The target is an acyl carrier protein from Bacillota, one of a family of small helical proteins that hold growing acyl chains during biosynthesis.

Target sequence: MEFEVLKEAIAKILQVYETEIEEDSTFSGDLCADSIDMVQILKYVEEKLDIRIDDADLEQVVTVKDAAELIKAVKEKP

Starting nanobody (VHH) sequence: QVQLQESGGGLVQAGGSLRLSCAASGSVSDVTFYGWYRQAPGKQREFVAISNSSGGTYAGSVKGRFTISRDNAKNTVYLQMNSLEPEDTAVYYCNVLSSYDLYWGQGTQVTVSA

This is the structural model for those sequences.
Amino acid sequence: MEFEVLKEAIAKILQVYETEIEEDSTFSGDLCADSIDMVQILKYVEEKLDIRIDDADLEQVVTVKDAAELIKAVKEKP
Amino acid sequence: QVQLQESGGGLVQAGGSLRLSCAASGSVSDVTFYGWYRQAPGKQREFVAISNSSGGTYAGSVKGRFTISRDNAKNTVYLQMNSLEPEDTAVYYCNVLSSYDLYWGQGTQVTVSA
């Protein structure tokens, strides 16, 4: 659910196939995302899941798994 | 199939204000976000502000000075720029993610003189 939306965002914004996205893929290295791409992915995920993600928390995100865990934690907050 | 037209750029003295507009025309539907970006000469394009239904997110260099807003009836996004500094001089671009396609505008020049 959260991971599927994240893969959709990555695929759309970075123009890659969802099958190319692995949990250990790094955004900057493996997927070649820049800071613009990251904020666009963030806003895509926020819209689809109807959540608000603090942009400061993105600095801790290196891999797709890191992003998925952040999204899950945000969605589970009361 | 979506066209974006930026307007509102120009020359302004430091401390001044400008309001940029970006009107989307064509087959605009299912907007996921609008964004504003800028590129100064000799620099890489950088994020300025982006907005979706959850609200806006801003680059640190513009927080408190710039405000993104939208008029969904007009398919238009705005950038209110206050307390402008010479470092804000750049070509400003808008974009939209509409129906899973990303569209970019042509850009509008903003020049802030000391």

Numbering is sequential along each chain and follows no antibody scheme. Every structure and binding outcome here is a prediction, with no experimental measurement behind it.

The site centres on a target helix presenting I36, V39, Q40, K43, Y44, E46 and E47, flanked by K12 and I13 on another helix and by the loop at D50, I51 and R52. The starting binder covers the central helix with F33, Y37, F47 and I50, while its CDR2 loop supplies hydrogen bonds and its CDR3 reaches target K12. Each variant is built on, and compared with, the best design so far, called the template.

## Variant 1: T32D and D101L

The binder with T32D and D101L is predicted to bind less avidly than the template. In CDR1, T32 rests against target Y44 and E47. Aspartate keeps the Y44 contact and forms a salt bridge with target K48, but leaves E47, perhaps through charge repulsion. Binder L97 also loses target K12. Position 101 in CDR3 has no stable contact either way, though an indirect effect is possible. Neither edit is kept.

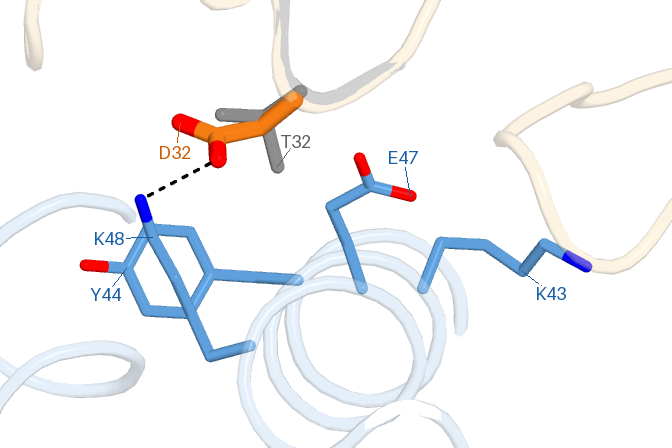
T32D beside target K43, Y44, E47 and K48, with the old side chain gray, the new one orange and target residues blue. Dashes in these pictures mark polar contacts in a single prediction; the text goes by what most predictions agree on, which may be fewer bonds.

## Variant 2: N95L

With N95L, predicted binding is greatly diminished. Binder N95, in CDR3, only grazes target Q40, yet the leucine variant cannot be placed reliably on the target. So faint a contact does not explain so large a loss, and the template stands.

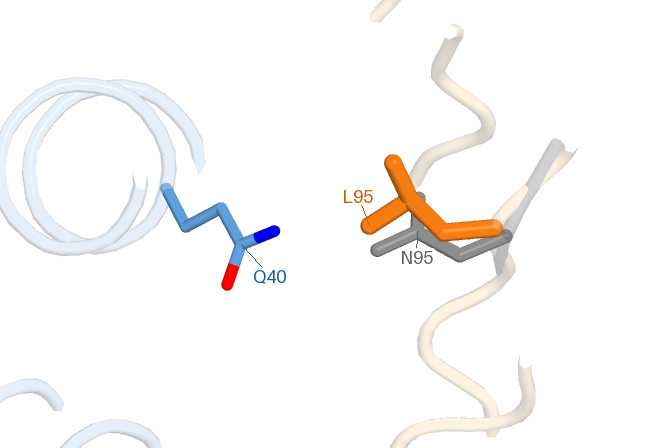
N95L near target Q40, overlaid on the template's pose.

## Variant 3: V31R and S54Q

The variant carrying V31R and S54Q is expected to associate far less readily than the template. V31 in CDR1 just brushes target E47, while S54 in CDR2 hydrogen-bonds to target I51 and R52. No dependable complex emerges after the edits, so the contacts cannot say which is responsible. Both are dropped.

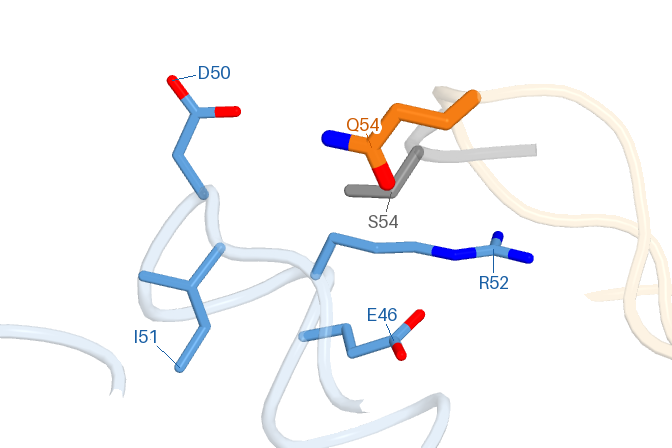
S54Q on the template's pose, with target E46, D50, I51 and R52.

## Variant 4: F33Y and T57S

The binder with F33Y and T57S is predicted to bind far less avidly than the template. F33 in CDR1 nestles among target I13, Q40 and K43, and T57 in CDR2 hydrogen-bonds to target K43 and touches D55. The variant has no convincing bound arrangement and is set aside. Tyrosine's hydroxyl may be hard to bury, although losing threonine's methyl could also matter.

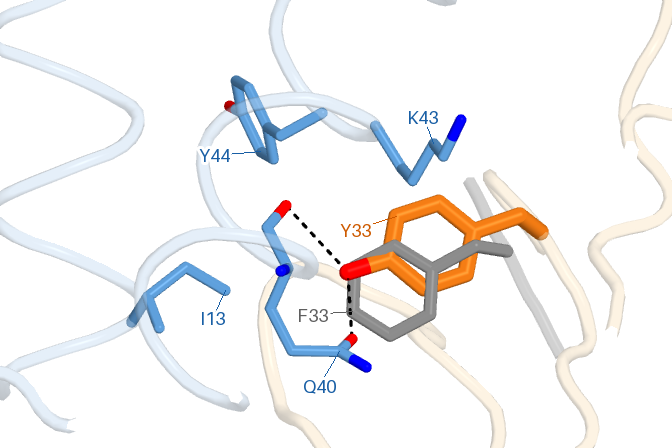
F33Y among target I13, Q40, K43 and Y44.

## Variant 5: S53K and N95L

With S53K and N95L, computed binding falls sharply. S53 in CDR2 holds target E47 through both backbone and side-chain hydrogen bonds. Lysine might seem a natural partner for glutamate, but the variant finds no reliable placement and is discarded. Because N95L alone does the same, this says little about the lysine.

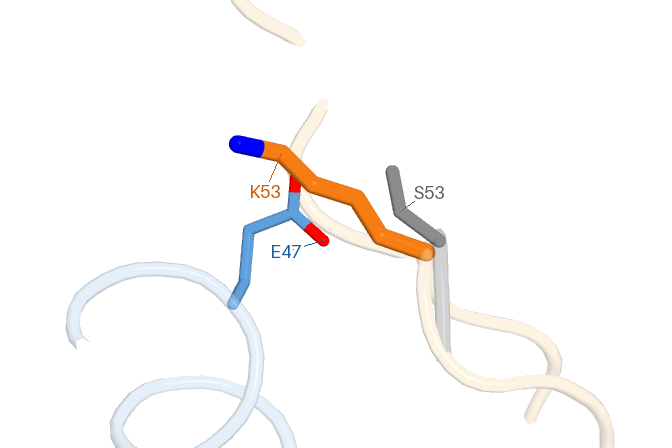
S53K beside target E47, overlaid on the template's pose.

## Variant 6: S54Q and Y100K

The variant carrying S54Q and Y100K is expected to associate more readily than the template. Binder S54 hydrogen-bonds to the backbone of target I51. The longer glutamine instead lies against target E46, D50 and I51 and hydrogen-bonds to D50, keeping its own backbone bond to target R52. In CDR3, lysine retains the backbone bond that Y100 makes to target K12, while binder N52 loses its packing against target K43.

Glutamine's broader contact is a plausible cause, but lysine's charge may also suit this acidic target, and the pair cannot be separated. Both edits enter the template.

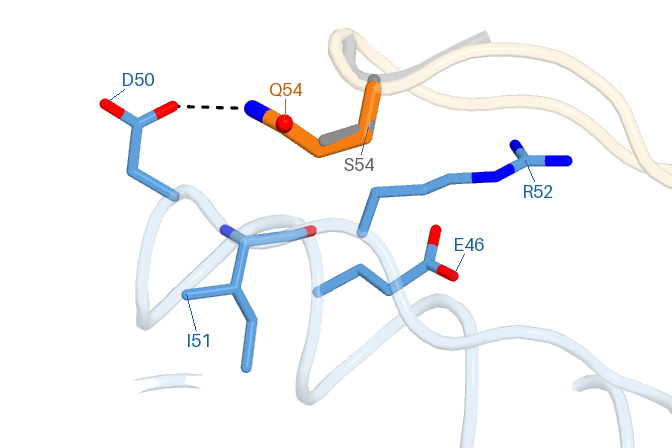
S54Q with target E46, D50, I51 and R52.

## Variant 7: G56N and L97I

The binder with G56N and L97I is predicted to bind less avidly than the new template. G56 in CDR2 makes a backbone hydrogen bond to target R52, whereas asparagine merely skims target K43, and binder G55 loses R52 too. In CDR3, isoleucine keeps leucine's contacts with target K12 and Y44, and the backbone bond to K12 shifts from binder K100 to S98. Binder F33 and Y37 gain some packing, apparently too little to offset a disturbed CDR2. Neither edit is kept.

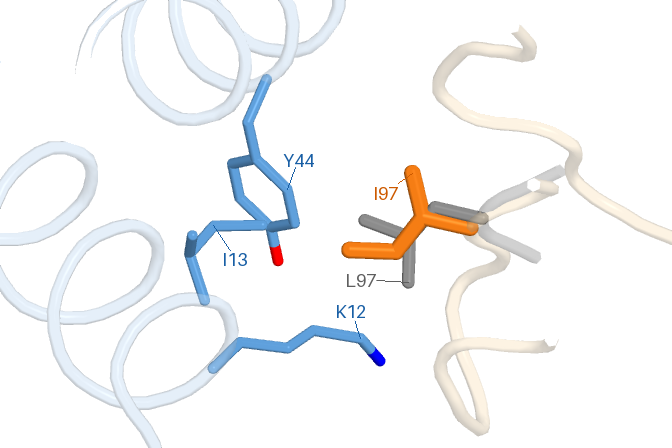
L97I beside target K12, I13 and Y44.

## Variant 8: G55F and N95K

With G55F and N95K, modelled binding is greatly diminished. The backbone of G55 in CDR2 bonds to target K43 and R52, and binder N95 lies near target Q40. A phenyl ring could crowd the turn, and lysine could bring an unpaired charge into the interface. Without a trustworthy complex, both remain guesses. The template is unchanged.

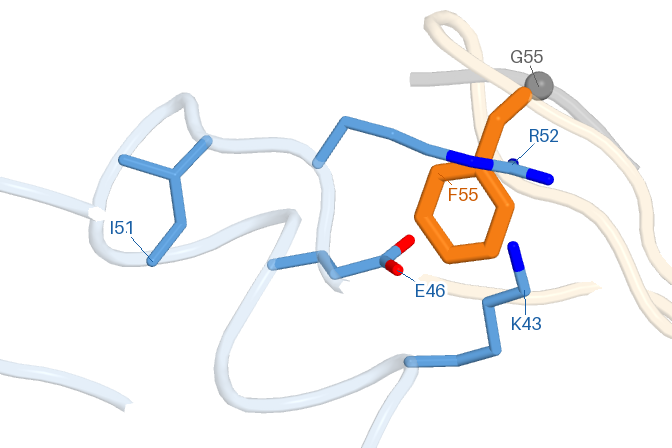
G55F on the template's pose, with target K43, E46, I51 and R52.

## Variant 9: N52V and G56M

The variant carrying N52V and G56M, both in CDR2, is expected to associate far less readily than the template. Binder N52 hydrogen-bonds to target E46 and the backbone of K43, and leans on E47. Valine's side chain cannot make such bonds and only brushes K43 and E47. Methionine loses glycine's bond to target R52, and binder Q54 no longer packs against target E46 and D50. The loop's polar network seems to loosen, and both edits are dropped.

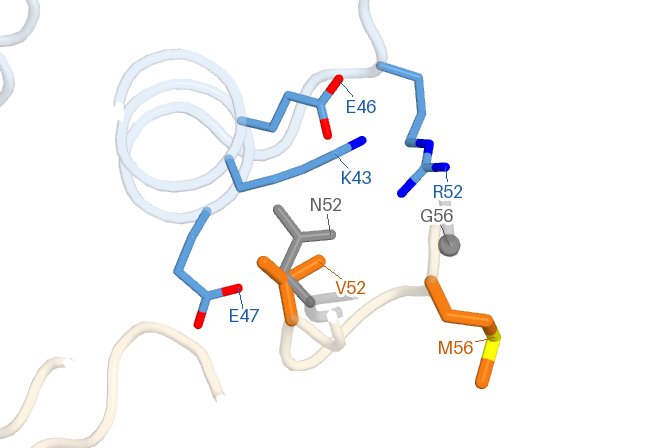
N52V and G56M with target K43, E46, E47 and R52.

## Variant 10: I50P

The binder with I50P is predicted to bind far less avidly than the template. At the start of CDR2, I50 presses against target V39, Q40 and K43. Proline has less reach and no backbone NH, so it probably sacrifices packing and distorts the strand leading into the loop. No reliable complex results, and isoleucine stays.

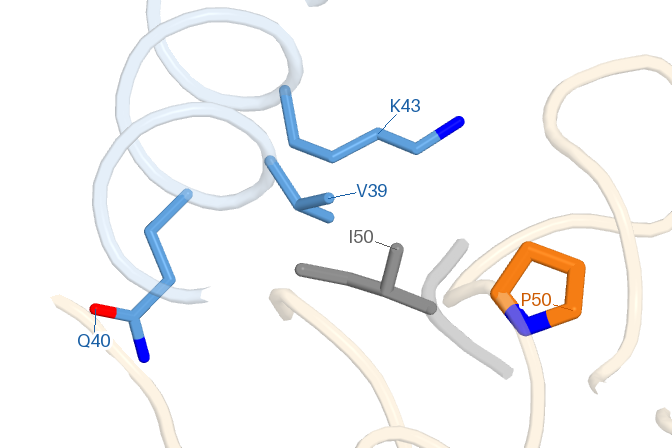
I50P facing target V39, Q40 and K43.

## Variant 11: F33H

With F33H, predicted binding drops steeply. Histidine keeps a flat ring at this CDR1 position, but a smaller, more polar one, and the binder's placement becomes uncertain. Target I13 and the hydrocarbon portions of Q40 and K43 likely suit the nonpolar phenylalanine better. F33 remains.

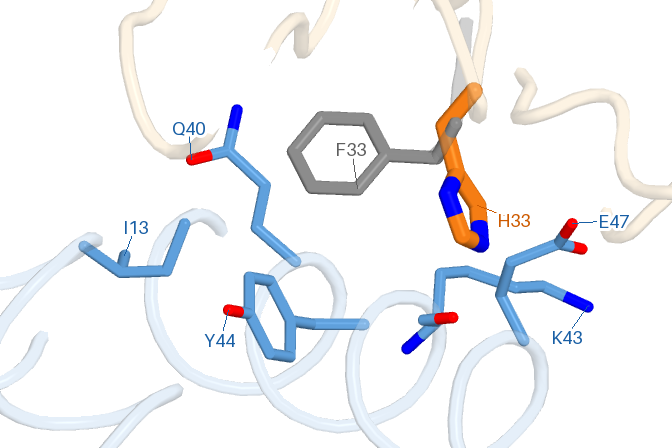
F33H on the template's pose, with target I13, Q40, K43, Y44 and E47.

## Variant 12: Q54K and T57Q

The variant carrying Q54K and T57Q is expected to associate less readily than the template. In CDR2, lysine forms a salt bridge with target D50 but gives up glutamine's packing against target I51 and backbone bond to R52. Binder Q57 still touches target D55 but lacks threonine's hydrogen bond to K43. The new charge pair apparently does not repay these losses, and neither edit is kept.

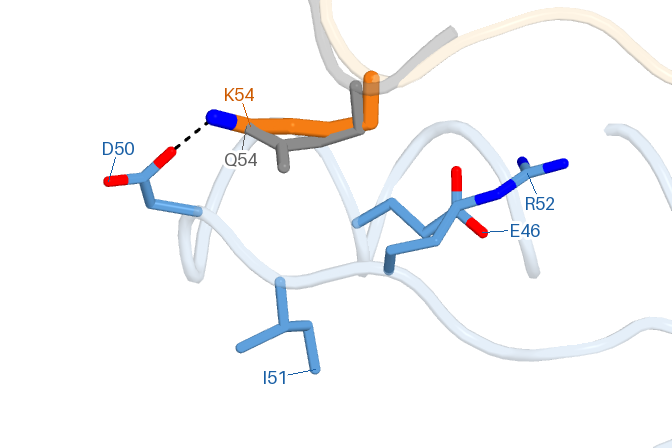
Q54K beside target E46, D50, I51 and R52.

## Variant 13: F33R

The binder with F33R is predicted to bind far less avidly than the template. A flexible, charged chain replaces the ring that lies on target I13, Q40 and K43, and no credible bound structure emerges. Repulsion from K43 may contribute, but a preference for a nonpolar ring would also account for the histidine and tyrosine variants. The template keeps F33.

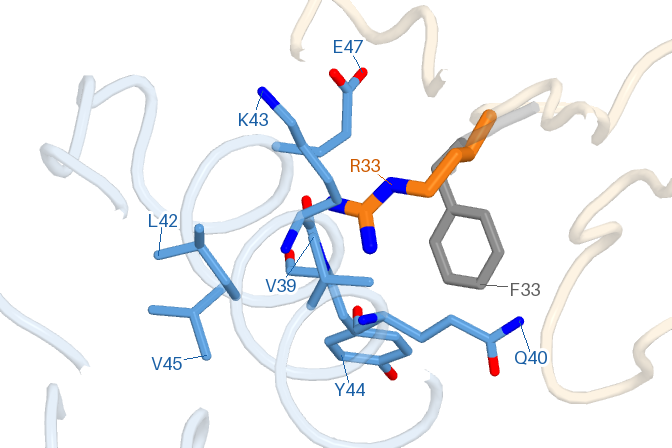
F33R on the template's pose, near target residues including Q40, K43, Y44 and E47.

## Variant 14: G56Y and L97I

With G56Y and L97I, computed binding is greatly diminished. Tyrosine preserves the backbone bond to target R52, but neighbouring binder G55 loses its bonds to target K43 and R52. Binder I97 only grazes target K12 and I13, without leucine's packing against Y44, and backbone bonding to K12 moves from binder K100 to S98 and S99. Since variant 7 shares L97I, the larger loss suggests that tyrosine fits worse than asparagine in that setting. Both edits are dropped.

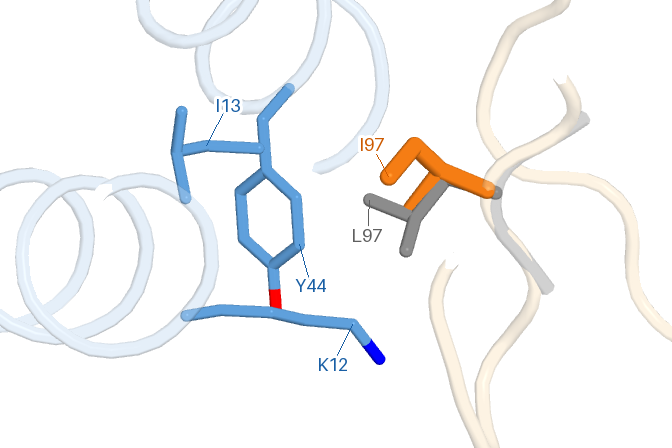
L97I with target K12, I13 and Y44.

## Variant 15: G56R and K100R

The variant carrying G56R and K100R is expected to associate far less readily than the template. Both original residues bond through their backbones, G56 to target R52 and K100 to target K12. The variant cannot be positioned with confidence and is discarded. Losing glycine is the likelier cause, since lysine to arginine is conservative, but neither edit is tested alone.

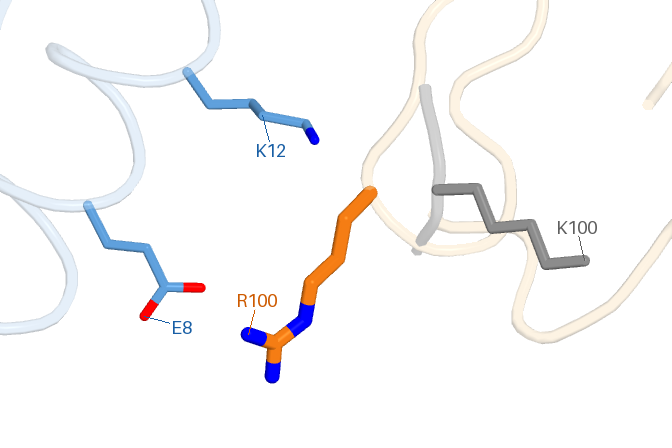
K100R near target E8 and K12, overlaid on the template's pose.

## Variant 16: N52H

The binder with N52H is predicted to bind far less avidly than the template. Histidine can form hydrogen bonds, yet this CDR2 edit leaves no dependable complex. Reaching both target E46 and the backbone of K43 probably depends on the size and geometry of asparagine's amide, which neither histidine nor valine reproduces. N52 stays.

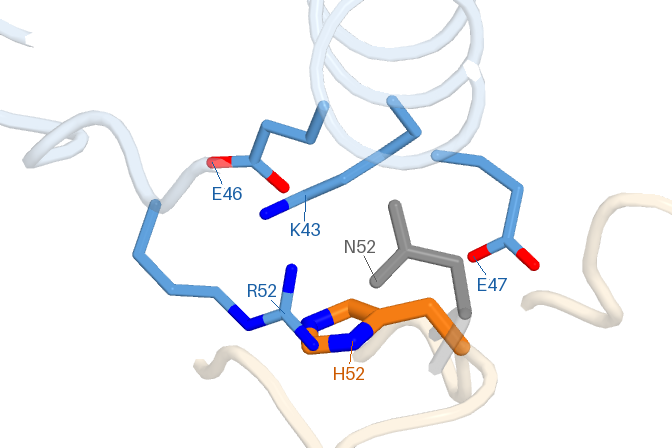
N52H among target K43, E46, E47 and R52.

## Variant 17: N95Y

With N95Y, predicted binding is enhanced. Where asparagine in CDR3 hardly reaches target Q40, tyrosine packs against both I36 and Q40. Binder F33 gains target Y44, and framework R45 forms salt bridges with target D34 and D37. In exchange, binder Y37 and K100 lose their hydrogen bonds to target Q40 and K12, and binder N52 stops packing against target E47.

Tyrosine may fill a gap and slightly reseat the binder. Given the leucine result, hydrophobicity alone seems insufficient, and the ring's reach or polar tip may matter. The edit is kept.

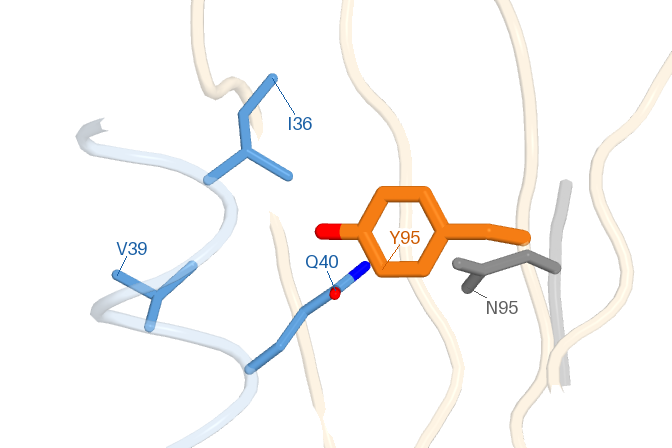
N95Y beside target I36, V39 and Q40.

## The resulting design

The best design overall carries S54Q, N95Y and Y100K. It is predicted to bind far better than the starting nanobody, and its interface is modelled with confidence.

Final sequence: QVQLQESGGGLVQAGGSLRLSCAASGSVSDVTFYGWYRQAPGKQREFVAISNSQGGTYAGSVKGRFTISRDNAKNTVYLQMNSLEPEDTAVYYCYVLSSKDLYWGQGTQVTVSA

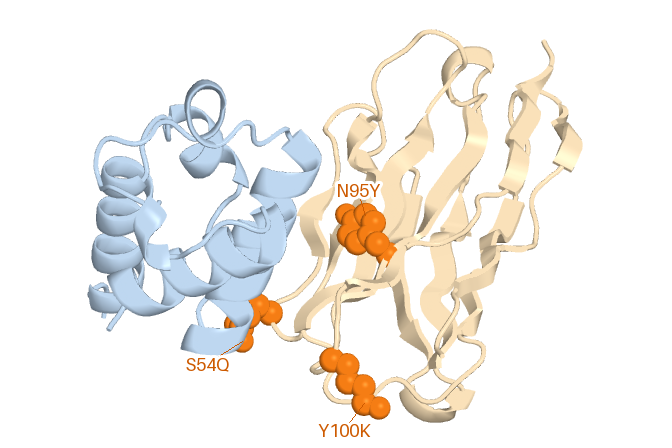
The whole final complex, with the target pale blue, the binder pale orange and the side chains from S54Q, N95Y and Y100K as orange spheres.

## What this target wants

Along the target's central helix, the predictions favor nonpolar and aromatic packing: phenylalanine at binder position 33, isoleucine at 50 and tyrosine at 95. Single edits support each choice. Framework Y37, R45 and F47 also contact this region, although no variant tests them.

Toward the target's loop, they favor a closely fitted polar CDR2, with asparagine at 52 and glutamine at 54, the latter gaining its advantage only in a pair with K100. Binder S53, G55, G56 and T57 complete the hydrogen-bond network, and L97 covers target Y44. The case for keeping these also rests on paired edits.

The predictions argue against polar or charged replacements for binder F33, proline at 50, histidine at 52, leucine at 95 and, less certainly, side chains on the glycines at 55 and 56. They also give no support to trading established packing and hydrogen bonds for a lone salt bridge.